# Reading a nanobody interface on YjjQ

The surface our nanobody covers on YjjQ, a transcription factor from Serratia, takes in the start of the chain, neighbouring strands, and a helix with its flanking loops. It offers aromatic rings to pack against, exposed backbone for hydrogen bonds, and charges of both signs.

Target sequence: MLGIMIKDNNAAYALGLRLGLEQAFSSCAQTVKYFDFADDAWCCDIIFQQIDPGTDCLLATPYIQQGFKGIFFPIVERDTNEKGKNEVCECLRHFPIIFRDEPLGTVVDRVVRQLECRDRVKHVEHDSIMTKSCCVCGRLRLSTNEMKVIKLLSKEYSLTRISYVLKKSVKTVFTQKKSAMKKLNLKSNQELYSFIINNKEMIGLF

Starting nanobody: DVQLQESGGGLVQAGGSLRLSCAASGSVSSFFRMGWWRQAPGKEREFVARISNDGSTILADSVKGRFTISIDSAENTLALQMNRLKPEDTAVYYCFAVDDKKYWGQGTQVTVSS

Folding the sequences together gives this model.
Amino acid sequence: MLGIMIKDNNAAYALGLRLGLEQAFSSCAQTVKYFDFADDAWCCDIIFQQIDPGTDCLLATPYIQQGFKGIFFPIVERDTNEKGKNEVCECLRHFPIIFRDEPLGTVVDRVVRQLECRDRVKHVEHDSIMTKSCCVCGRLRLSTNEMKVIKLLSKEYSLTRISYVLKKSVKTVFTQKKSAMKKLNLKSNQELYSFIINNKEMIGLF
Amino acid sequence: DVQLQESGGGLVQAGGSLRLSCAASGSVSSFFRMGWWRQAPGKEREFVARISNDGSTILADSVKGRFTISIDSAENTLALQMNRLKPEDTAVYYCFAVDDKKYWGQGTQVTVSS
């Protein structure tokens, strides 16, 4: 029996991937069990995780830094805005990347093949993400103060209340919010709150 | 409704050994996975070891080579054999089991004196 986690905000895609995997594993008498929570990562053999555009991969996948021993498949959007400015975070290049526009049948076949040919995570490439000095993600990494601001925003604190809690001016808090949004490639408050809603469990760990 | 009960904790000198047991109100072989977590004072809960229903095991890097996890089918228990204990192994050790739900034990204190 395999433990599987699919963390994707696109419910139709996640359901399609789940059903495709169930059909493929049923053909080889392999049973599967699904898990939904980050704390369950140690129960899983396979994790599929959506990586939002502009997201630091270390923020999105805390279980990787904690030494997850299974197979990780990042699900990534192709960036079509700037003609092939689809630079994938270098940390993610060490994993079998899934692009969301790939046919699900192709994805499922690749997952099954990966399981048959490999018993463990590729440690050499995996270990490069375990360092705090990830060459690309480190450059986009939120500062400690920026993480605190995002965490308090996720608890629905006003900038004024955050300034009181952190003992900083409202202007400083606003600057840290804008800096965090720039690092996360969030262009508006709407995108920021969507990011917060979609990553609430991870942000709670800040 | 499954209940888990840890036993075998206590005080031990550094370099010594302890064996933790986890009894379940159901069959331990019916769980998808069982394992151990620990929490030291003032720290986050830390993974220690797990065993799957197919007998495969995973141990945290900090305990590899010192700890062994196993199922005792005759006693219907999960066991954690802890050898060459260090002061940093001092923690409350929690048994966990997973099937359709997650189950946690109450914890047992392990204290390793220097």

Every structure and outcome here is a computed prediction, and none is a laboratory measurement. Residues are numbered sequentially along each chain, without an antibody scheme.

At the outset, binder Trp37 and Phe47 lie against target Trp42, while binder Phe32 and Val98 meet target Phe35. Salt bridges reach the target's Lys33, Asp40, Asp45 and Lys69. We compare each mutant with the template, meaning the best design so far.

## 1. R33M+I58D

Does R33M+I58D cost us anything in binding? Yes, predicted binding drops, and we keep the starting template. In CDR1, binder Arg33 pairs with target Asp45 and hydrogen-bonds to the backbone of target Cys43, neither of which methionine can imitate. Binder Ile58 rests against target Lys69. The mutant cannot be placed reliably, so its contacts are unknown.

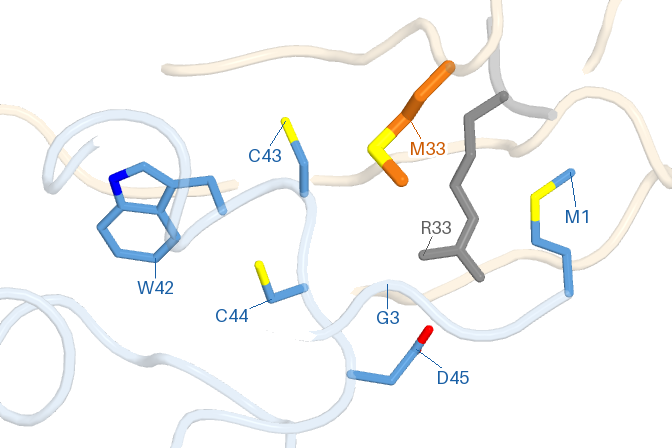
R33M near target Cys43 and Asp45, with the old side chain gray, the new one orange and target residues blue. Each close-up shows one of several predicted models, with close polar atoms joined by dashes; the description keeps to bonds found in a majority of the models.

## 2. R50K+D100Q+K102R

After R50K+D100Q+K102R, does the nanobody bind more or less avidly? Far less avidly, the prediction says. In CDR2, binder Arg50 engages target Asp45 and the Trp42 backbone; in CDR3, binder Asp100 and Lys102 pair with target Lys33 and Asp40. No dependable pose emerges, but glutamine removes a charge, and lysine may lack the reach and hydrogen-bonding geometry of Arg50.

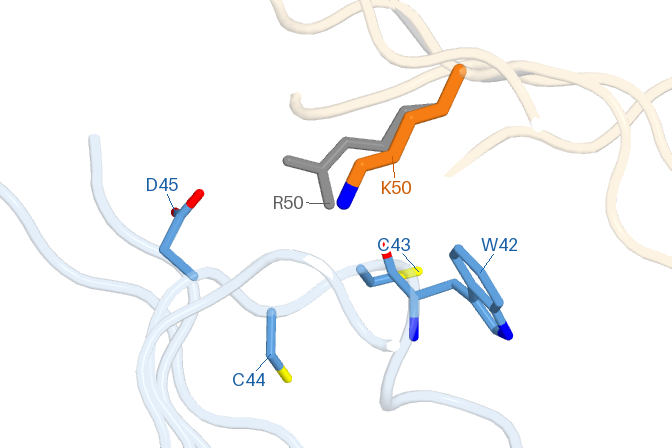
R50K laid onto the template's pose, beside target Trp42 and Asp45.

## 3. S56F+F96A

Does S56F+F96A render the binder less effective? No, it is predicted to be far more effective, and it becomes our template. Binder Ser56 has no steady partner, whereas Phe56 reaches target Lys122 and His123. Binder Phe96 only grazes target Cys43, while Ala96 sits against target Trp42. Binder Phe47 also gains target Gln66 and Gly67. Removing bulk perhaps lets the surfaces settle closer, though either substitution could drive the gain.

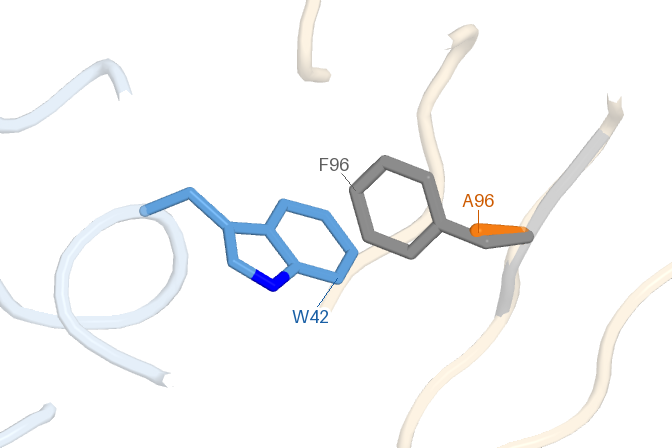
F96A beside target Trp42, with the old binder laid onto the new pose.

## 4. F32D+I58D+D99Q

If we make F32D+I58D+D99Q, does binding suffer? Yes, modelled binding suffers badly. Binder Phe32 spreads over target Met1, Leu2, Gly3, Lys33 and Phe35; Asp32 retains only Met1. Binder Asp58 still meets target Lys69, and binder Gln99 keeps the backbone hydrogen bond to target Lys33. Losing aromatic cover with nothing to replace it is a plausible cause.

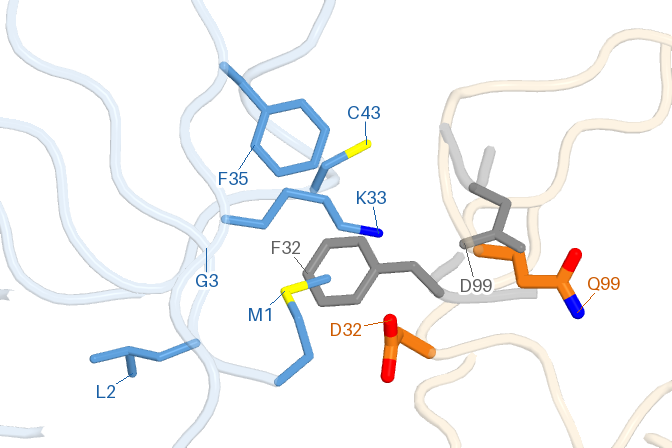
F32D+D99Q with target Met1, Lys33 and Phe35.

## 5. R33H+D99G+D100K

Would you expect R33H+D99G+D100K to destabilise the complex? Yes, it is predicted to be much less stable, with no trustworthy pose. Histidine probably cannot maintain binder Arg33's salt bridge to target Asp45. Glycine may loosen CDR3 where its backbone bonds to target Lys33, and D100K turns that lysine's acidic partner positive.

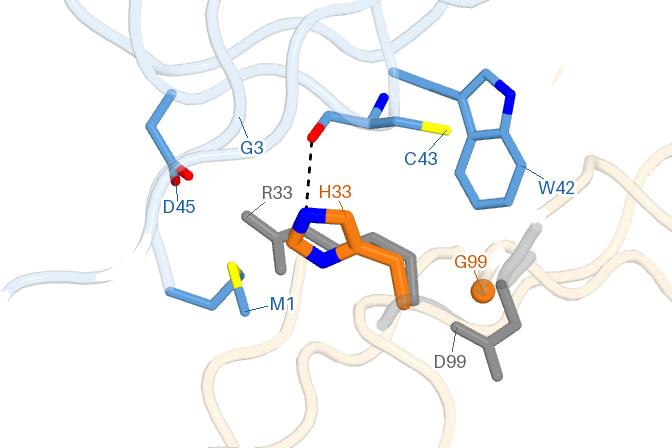
R33H+D99G with target Trp42, Cys43 and Asp45.

## 6. R50S+D54E+L59F

Do we pay for R50S+D54E+L59F in binding? Yes, heavily, by the prediction. Binder Ser50 still touches target Trp42 but lacks Arg50's bonds to the target's Asp45 and the backbone of Trp42 and Cys44. L59F loses a backbone hydrogen bond to target Lys69, and binder Glu54 merely brushes target Met1. Binder Asp61 also comes near the like-charged target Asp127, possibly compounding those polar losses.

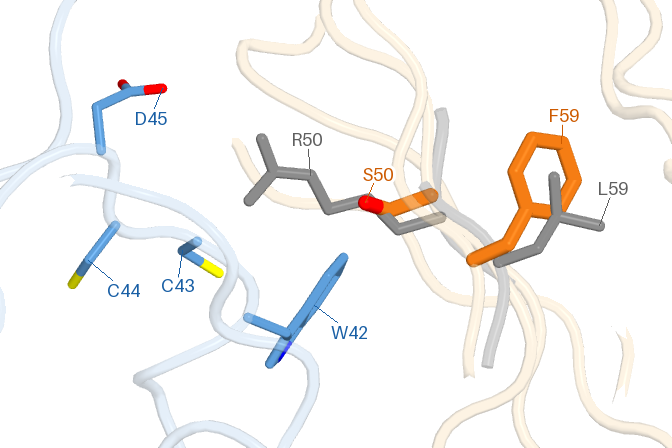
R50S+L59F with target Trp42, Cys44 and Asp45.

## 7. R33Y+G35V+D99E

With R33Y+G35V+D99E, is binding more or less avid? Much less avid, as modelled, and the pose is uncertain. Tyrosine removes the charge that binder Arg33 offers target Asp45. Valine may crowd target Trp42, which binder Gly35 just skims. Binder Asp99 bonds to target Lys33 through backbone, so glutamate's effect is hard to judge.

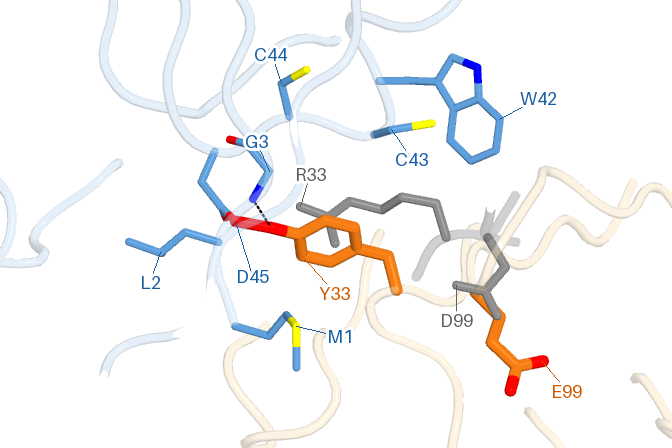
R33Y+D99E with target Trp42, Cys43 and Asp45.

## 8. F32Y+R50Y+D100N

Does F32Y+R50Y+D100N make the binder less effective? Yes, predicted binding is far weaker. The nanobody shifts, and its Tyr32 trades most of Phe32's packing for hydrogen bonds to target Asp45 and the Gly3 backbone. Binder Tyr50 and Asn100 scarcely reach target Trp42 and Lys33, and both positions lose their salt bridges. The new bonds apparently cannot compensate.

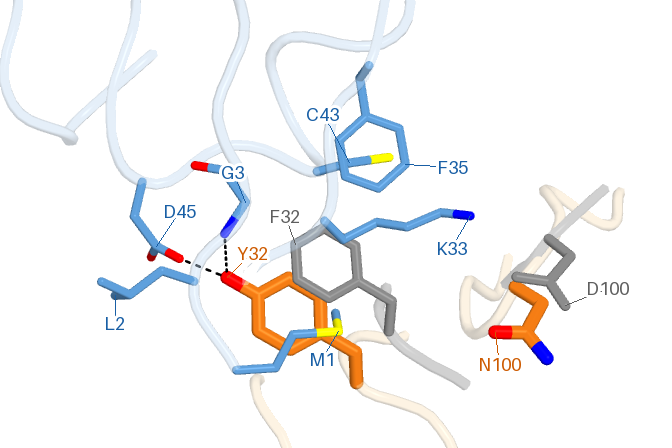
F32Y+D100N with target Gly3, Lys33 and Asp45.

## 9. F32D+R33F+K102R

Would binding suffer under F32D+R33F+K102R? No, predicted binding actually improves, and this is our new template. Binder Phe33 gives up arginine's bridge to target Asp45 but packs against target Met1, Phe35 and Cys43. Binder Asp32 pairs with target Lys33, and binder Arg102 preserves the bridge to target Asp40. Binder Asn53 and Asp54 gain hydrogen bonds to the target's Met1 backbone.

Recall that F32D also appears in mutant 4. Here the neighbouring ring may take over the hydrophobic work, leaving aspartate free to serve as a charge partner.

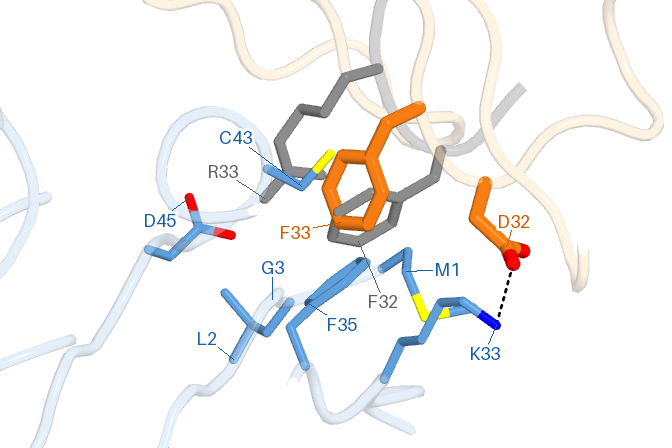
R33F+F32D with target Met1, Lys33, Phe35 and Cys43.

## 10. F33W+R50N+F56Q

Should we expect F33W+R50N+F56Q to destabilise the complex? Yes, computed stability falls sharply, and no convincing pose remains. Tryptophan may be too large for binder Phe33's place among target Met1, Phe35 and Cys43, while asparagine cannot reproduce binder Arg50's salt bridge. Binder Phe56, by now only grazing target Asp119, has little contact to lose.

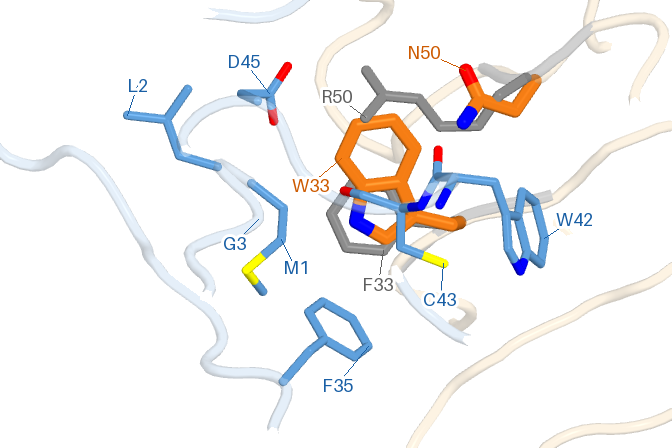
F33W+R50N laid onto the template's pose, with target Phe35, Cys43 and Asp45.

## 11. F56R+D100E

Does F56R+D100E cost us any binding? No, it gains predicted binding, and both substitutions enter the template. Binder Arg56 brushes target Leu2, much as Phe56 brushes target Asp119. Binder Glu100 keeps aspartate's salt bridge to target Lys33 with a longer side chain. These similar contacts do not explain the gain.

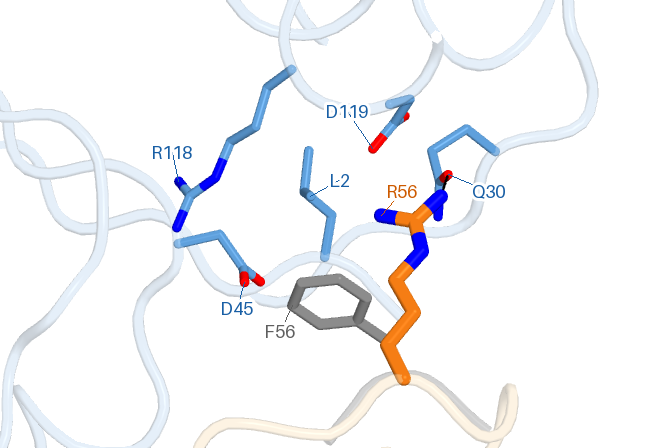
F56R with target Leu2 and Asp119.

## 12. S52G+R102F

After S52G+R102F, does the nanobody hold on more or less avidly? Far less avidly, the calculation suggests, with no settled pose. Binder Arg102 lies against target Phe35 and pairs with target Asp40; phenylalanine might pack but cannot supply the charge. Binder Ser52 hardly touches target Met1, though glycine could make CDR2 more flexible.

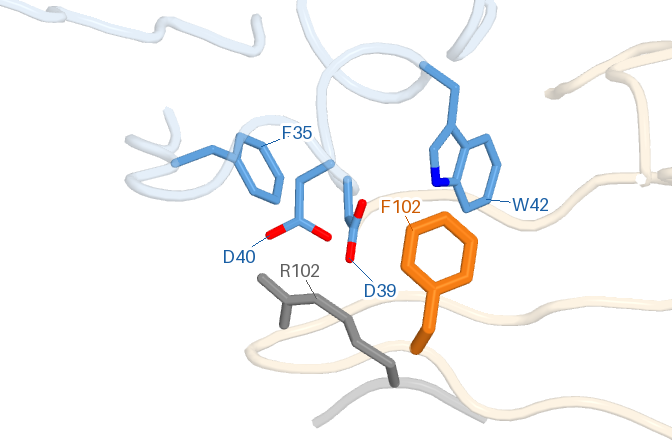
R102F laid onto the template's pose, near target Phe35 and Asp40.

## 13. D32R+R50I

Does D32R+R50I leave the binder less effective? Yes, far less, as predicted. Binder Asp32 and Arg50 complement target Lys33 and Asp45, and this mutant reverses the first charge and erases the second. Its placement is unreliable, so poor charge matching remains an inference.

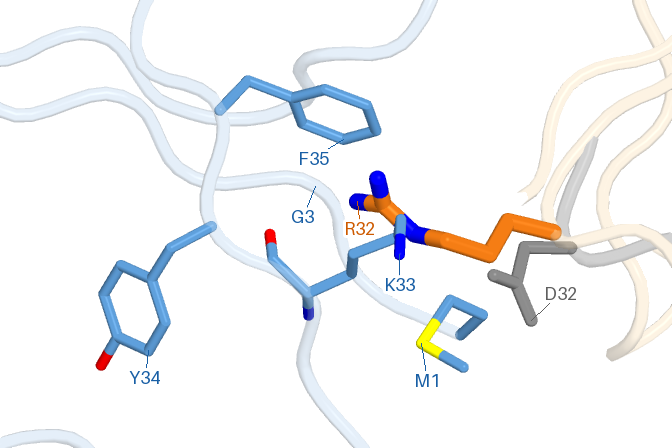
D32R laid onto the template's pose, near target Met1 and Lys33.

## 14. R56Y+I58R+E100P

If we introduce R56Y+I58R+E100P, does binding suffer? Yes, the predicted loss is large. Binder Arg58 keeps isoleucine's contact with target Lys69 and adds a salt bridge to target Asp45, while binder Arg102 gains one to target Asp39. But binder Tyr56 and Pro100 have no steady partners, and binder Asn53 releases target Met1. The new bridges seemingly cannot offset the losses, including binder Glu100's pairing with target Lys33.

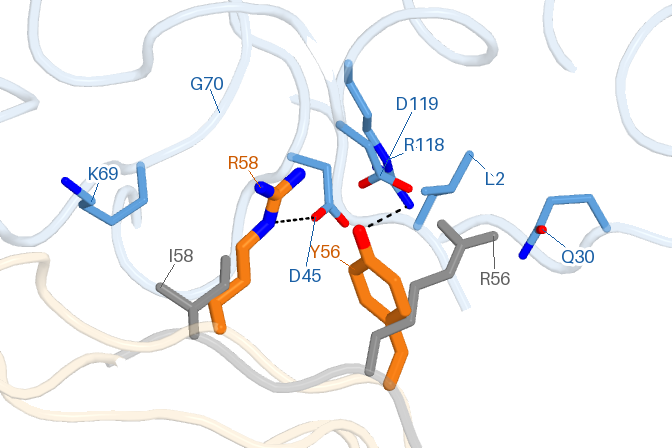
I58R+R56Y with target Leu2, Asp45 and Lys69.

## 15. N53L+D54Y

Would you expect N53L+D54Y to destabilise the complex? Yes, it is modelled as much less stable. Binder Leu53 packs against target Met1 and bonds to it backbone to backbone, but binder Tyr54 loses aspartate's hydrogen bond there. Farther away, binder Glu100 loses its bridge to target Lys33, and framework contacts with target Gln66 and Gly67 disappear. The disturbance seems to spread beyond CDR2.

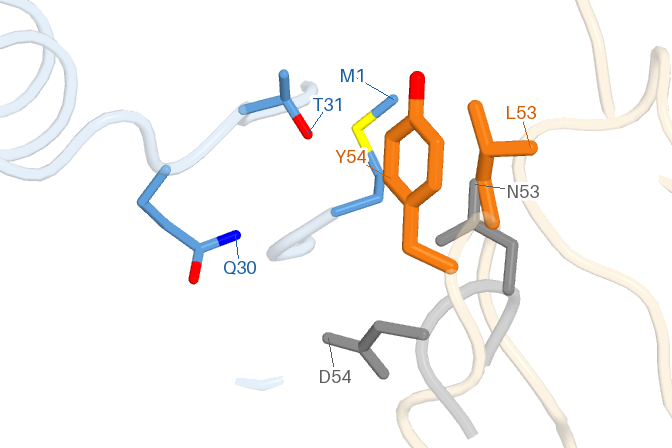
D54Y+N53L with target Met1 and Thr31.

## 16. R50H+N53P

Is there a binding cost to R50H+N53P? Yes, a steep predicted one, and the pose is unresolved. Histidine, shorter and mostly neutral, probably cannot replace binder Arg50's bonds to target Asp45 and the Trp42 and Cys43 backbone. Proline may distort CDR2 where binder Asn53 bonds to target Met1.

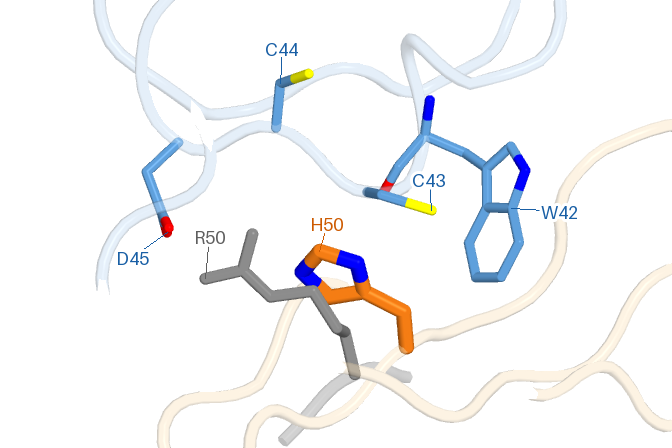
R50H with target Trp42, Cys43 and Asp45.

## 17. D54L+R56S+A96I

Following D54L+R56S+A96I, is binding more or less avid? Far less avid, by the prediction. Binder Leu54 loses aspartate's hydrogen bond to target Met1, and binder Ser56 finds no steady partner. Binder Ile96 still meets target Trp42, but binder Arg50 loses its bond to that residue's backbone and its packing against target Cys43. Isoleucine's extra bulk may hold the surfaces apart.

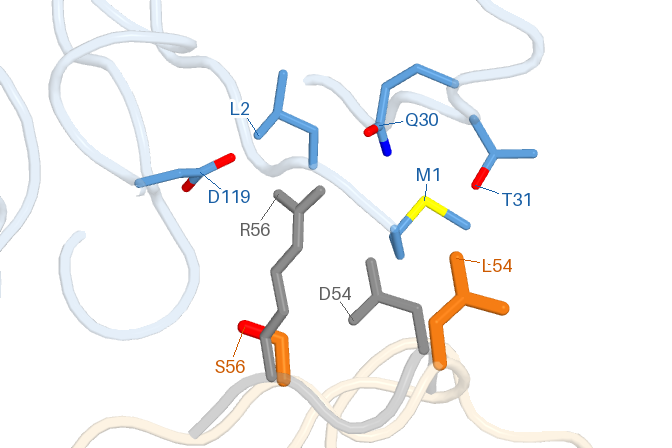
R56S+D54L with target Met1, Leu2 and Thr31.

## 18. F33L+D54L+R56N

Does F33L+D54L+R56N render the binder less effective? Yes, computed binding is far poorer. Binder Leu33 keeps target Met1 and Cys43 but misses Phe35, while binder Leu54 and Asn56 make no lasting contact. The pose shifts, perhaps because both the aromatic contact and a hydrogen bond to target Met1 are gone.

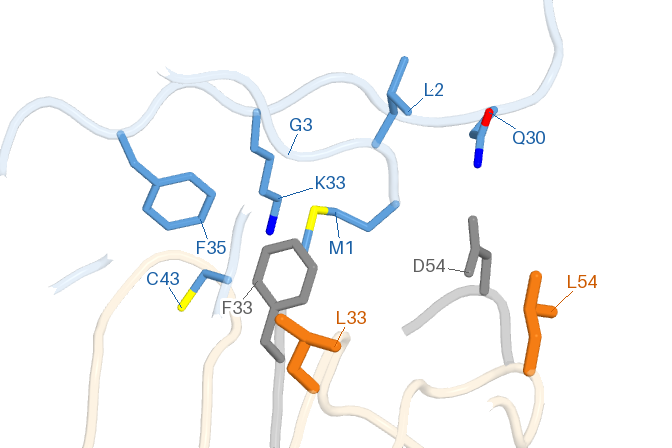
F33L+D54L with target Met1, Phe35 and Cys43.

## What does this target want?

The best design is mutant 11, carrying F32D+R33F+S56R+F96A+D100E+K102R relative to the start. It is predicted to bind far better than the starting nanobody, with a confidently modelled interface.

Final nanobody: DVQLQESGGGLVQAGGSLRLSCAASGSVSSFDFMGWWRQAPGKEREFVARISNDGRTILADSVKGRFTISIDSAENTLALQMNRLKPEDTAVYYCAAVDEKRYWGQGTQVTVSS

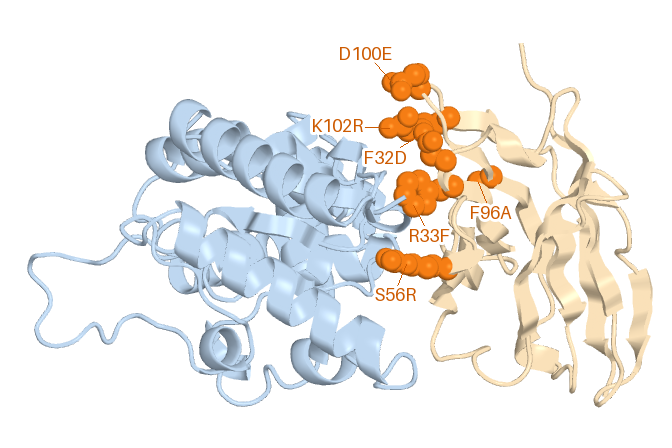
The whole final complex, with the target pale blue, the binder pale orange and side chains that differ from the start as orange spheres.

The predictions favor a closely fitted hydrophobic centre. Binder Phe33 covers target Met1, Phe35 and Cys43, while binder Trp37, Phe47, Val98 and a small Ala96 surround target Trp42.

They also favor matched charges: acids at binder positions 32 and 100 for target Lys33, a base at 102 for target Asp40, and binder Asp61 for target Lys69. Binder Arg50 reaches both target Asp45 and the nearby backbone, and every mutant replacing it fares far worse. The binder's polar Asn53 and Asp54 secure the backbone of target Met1.

The predictions discourage removing or reversing those charges, enlarging binder position 96, placing hydrophobic residues at 54, and leaving both 32 and 33 without an aromatic ring. Because every mutant combines substitutions, these preferences are inferences, and a side chain's value can depend on its neighbours.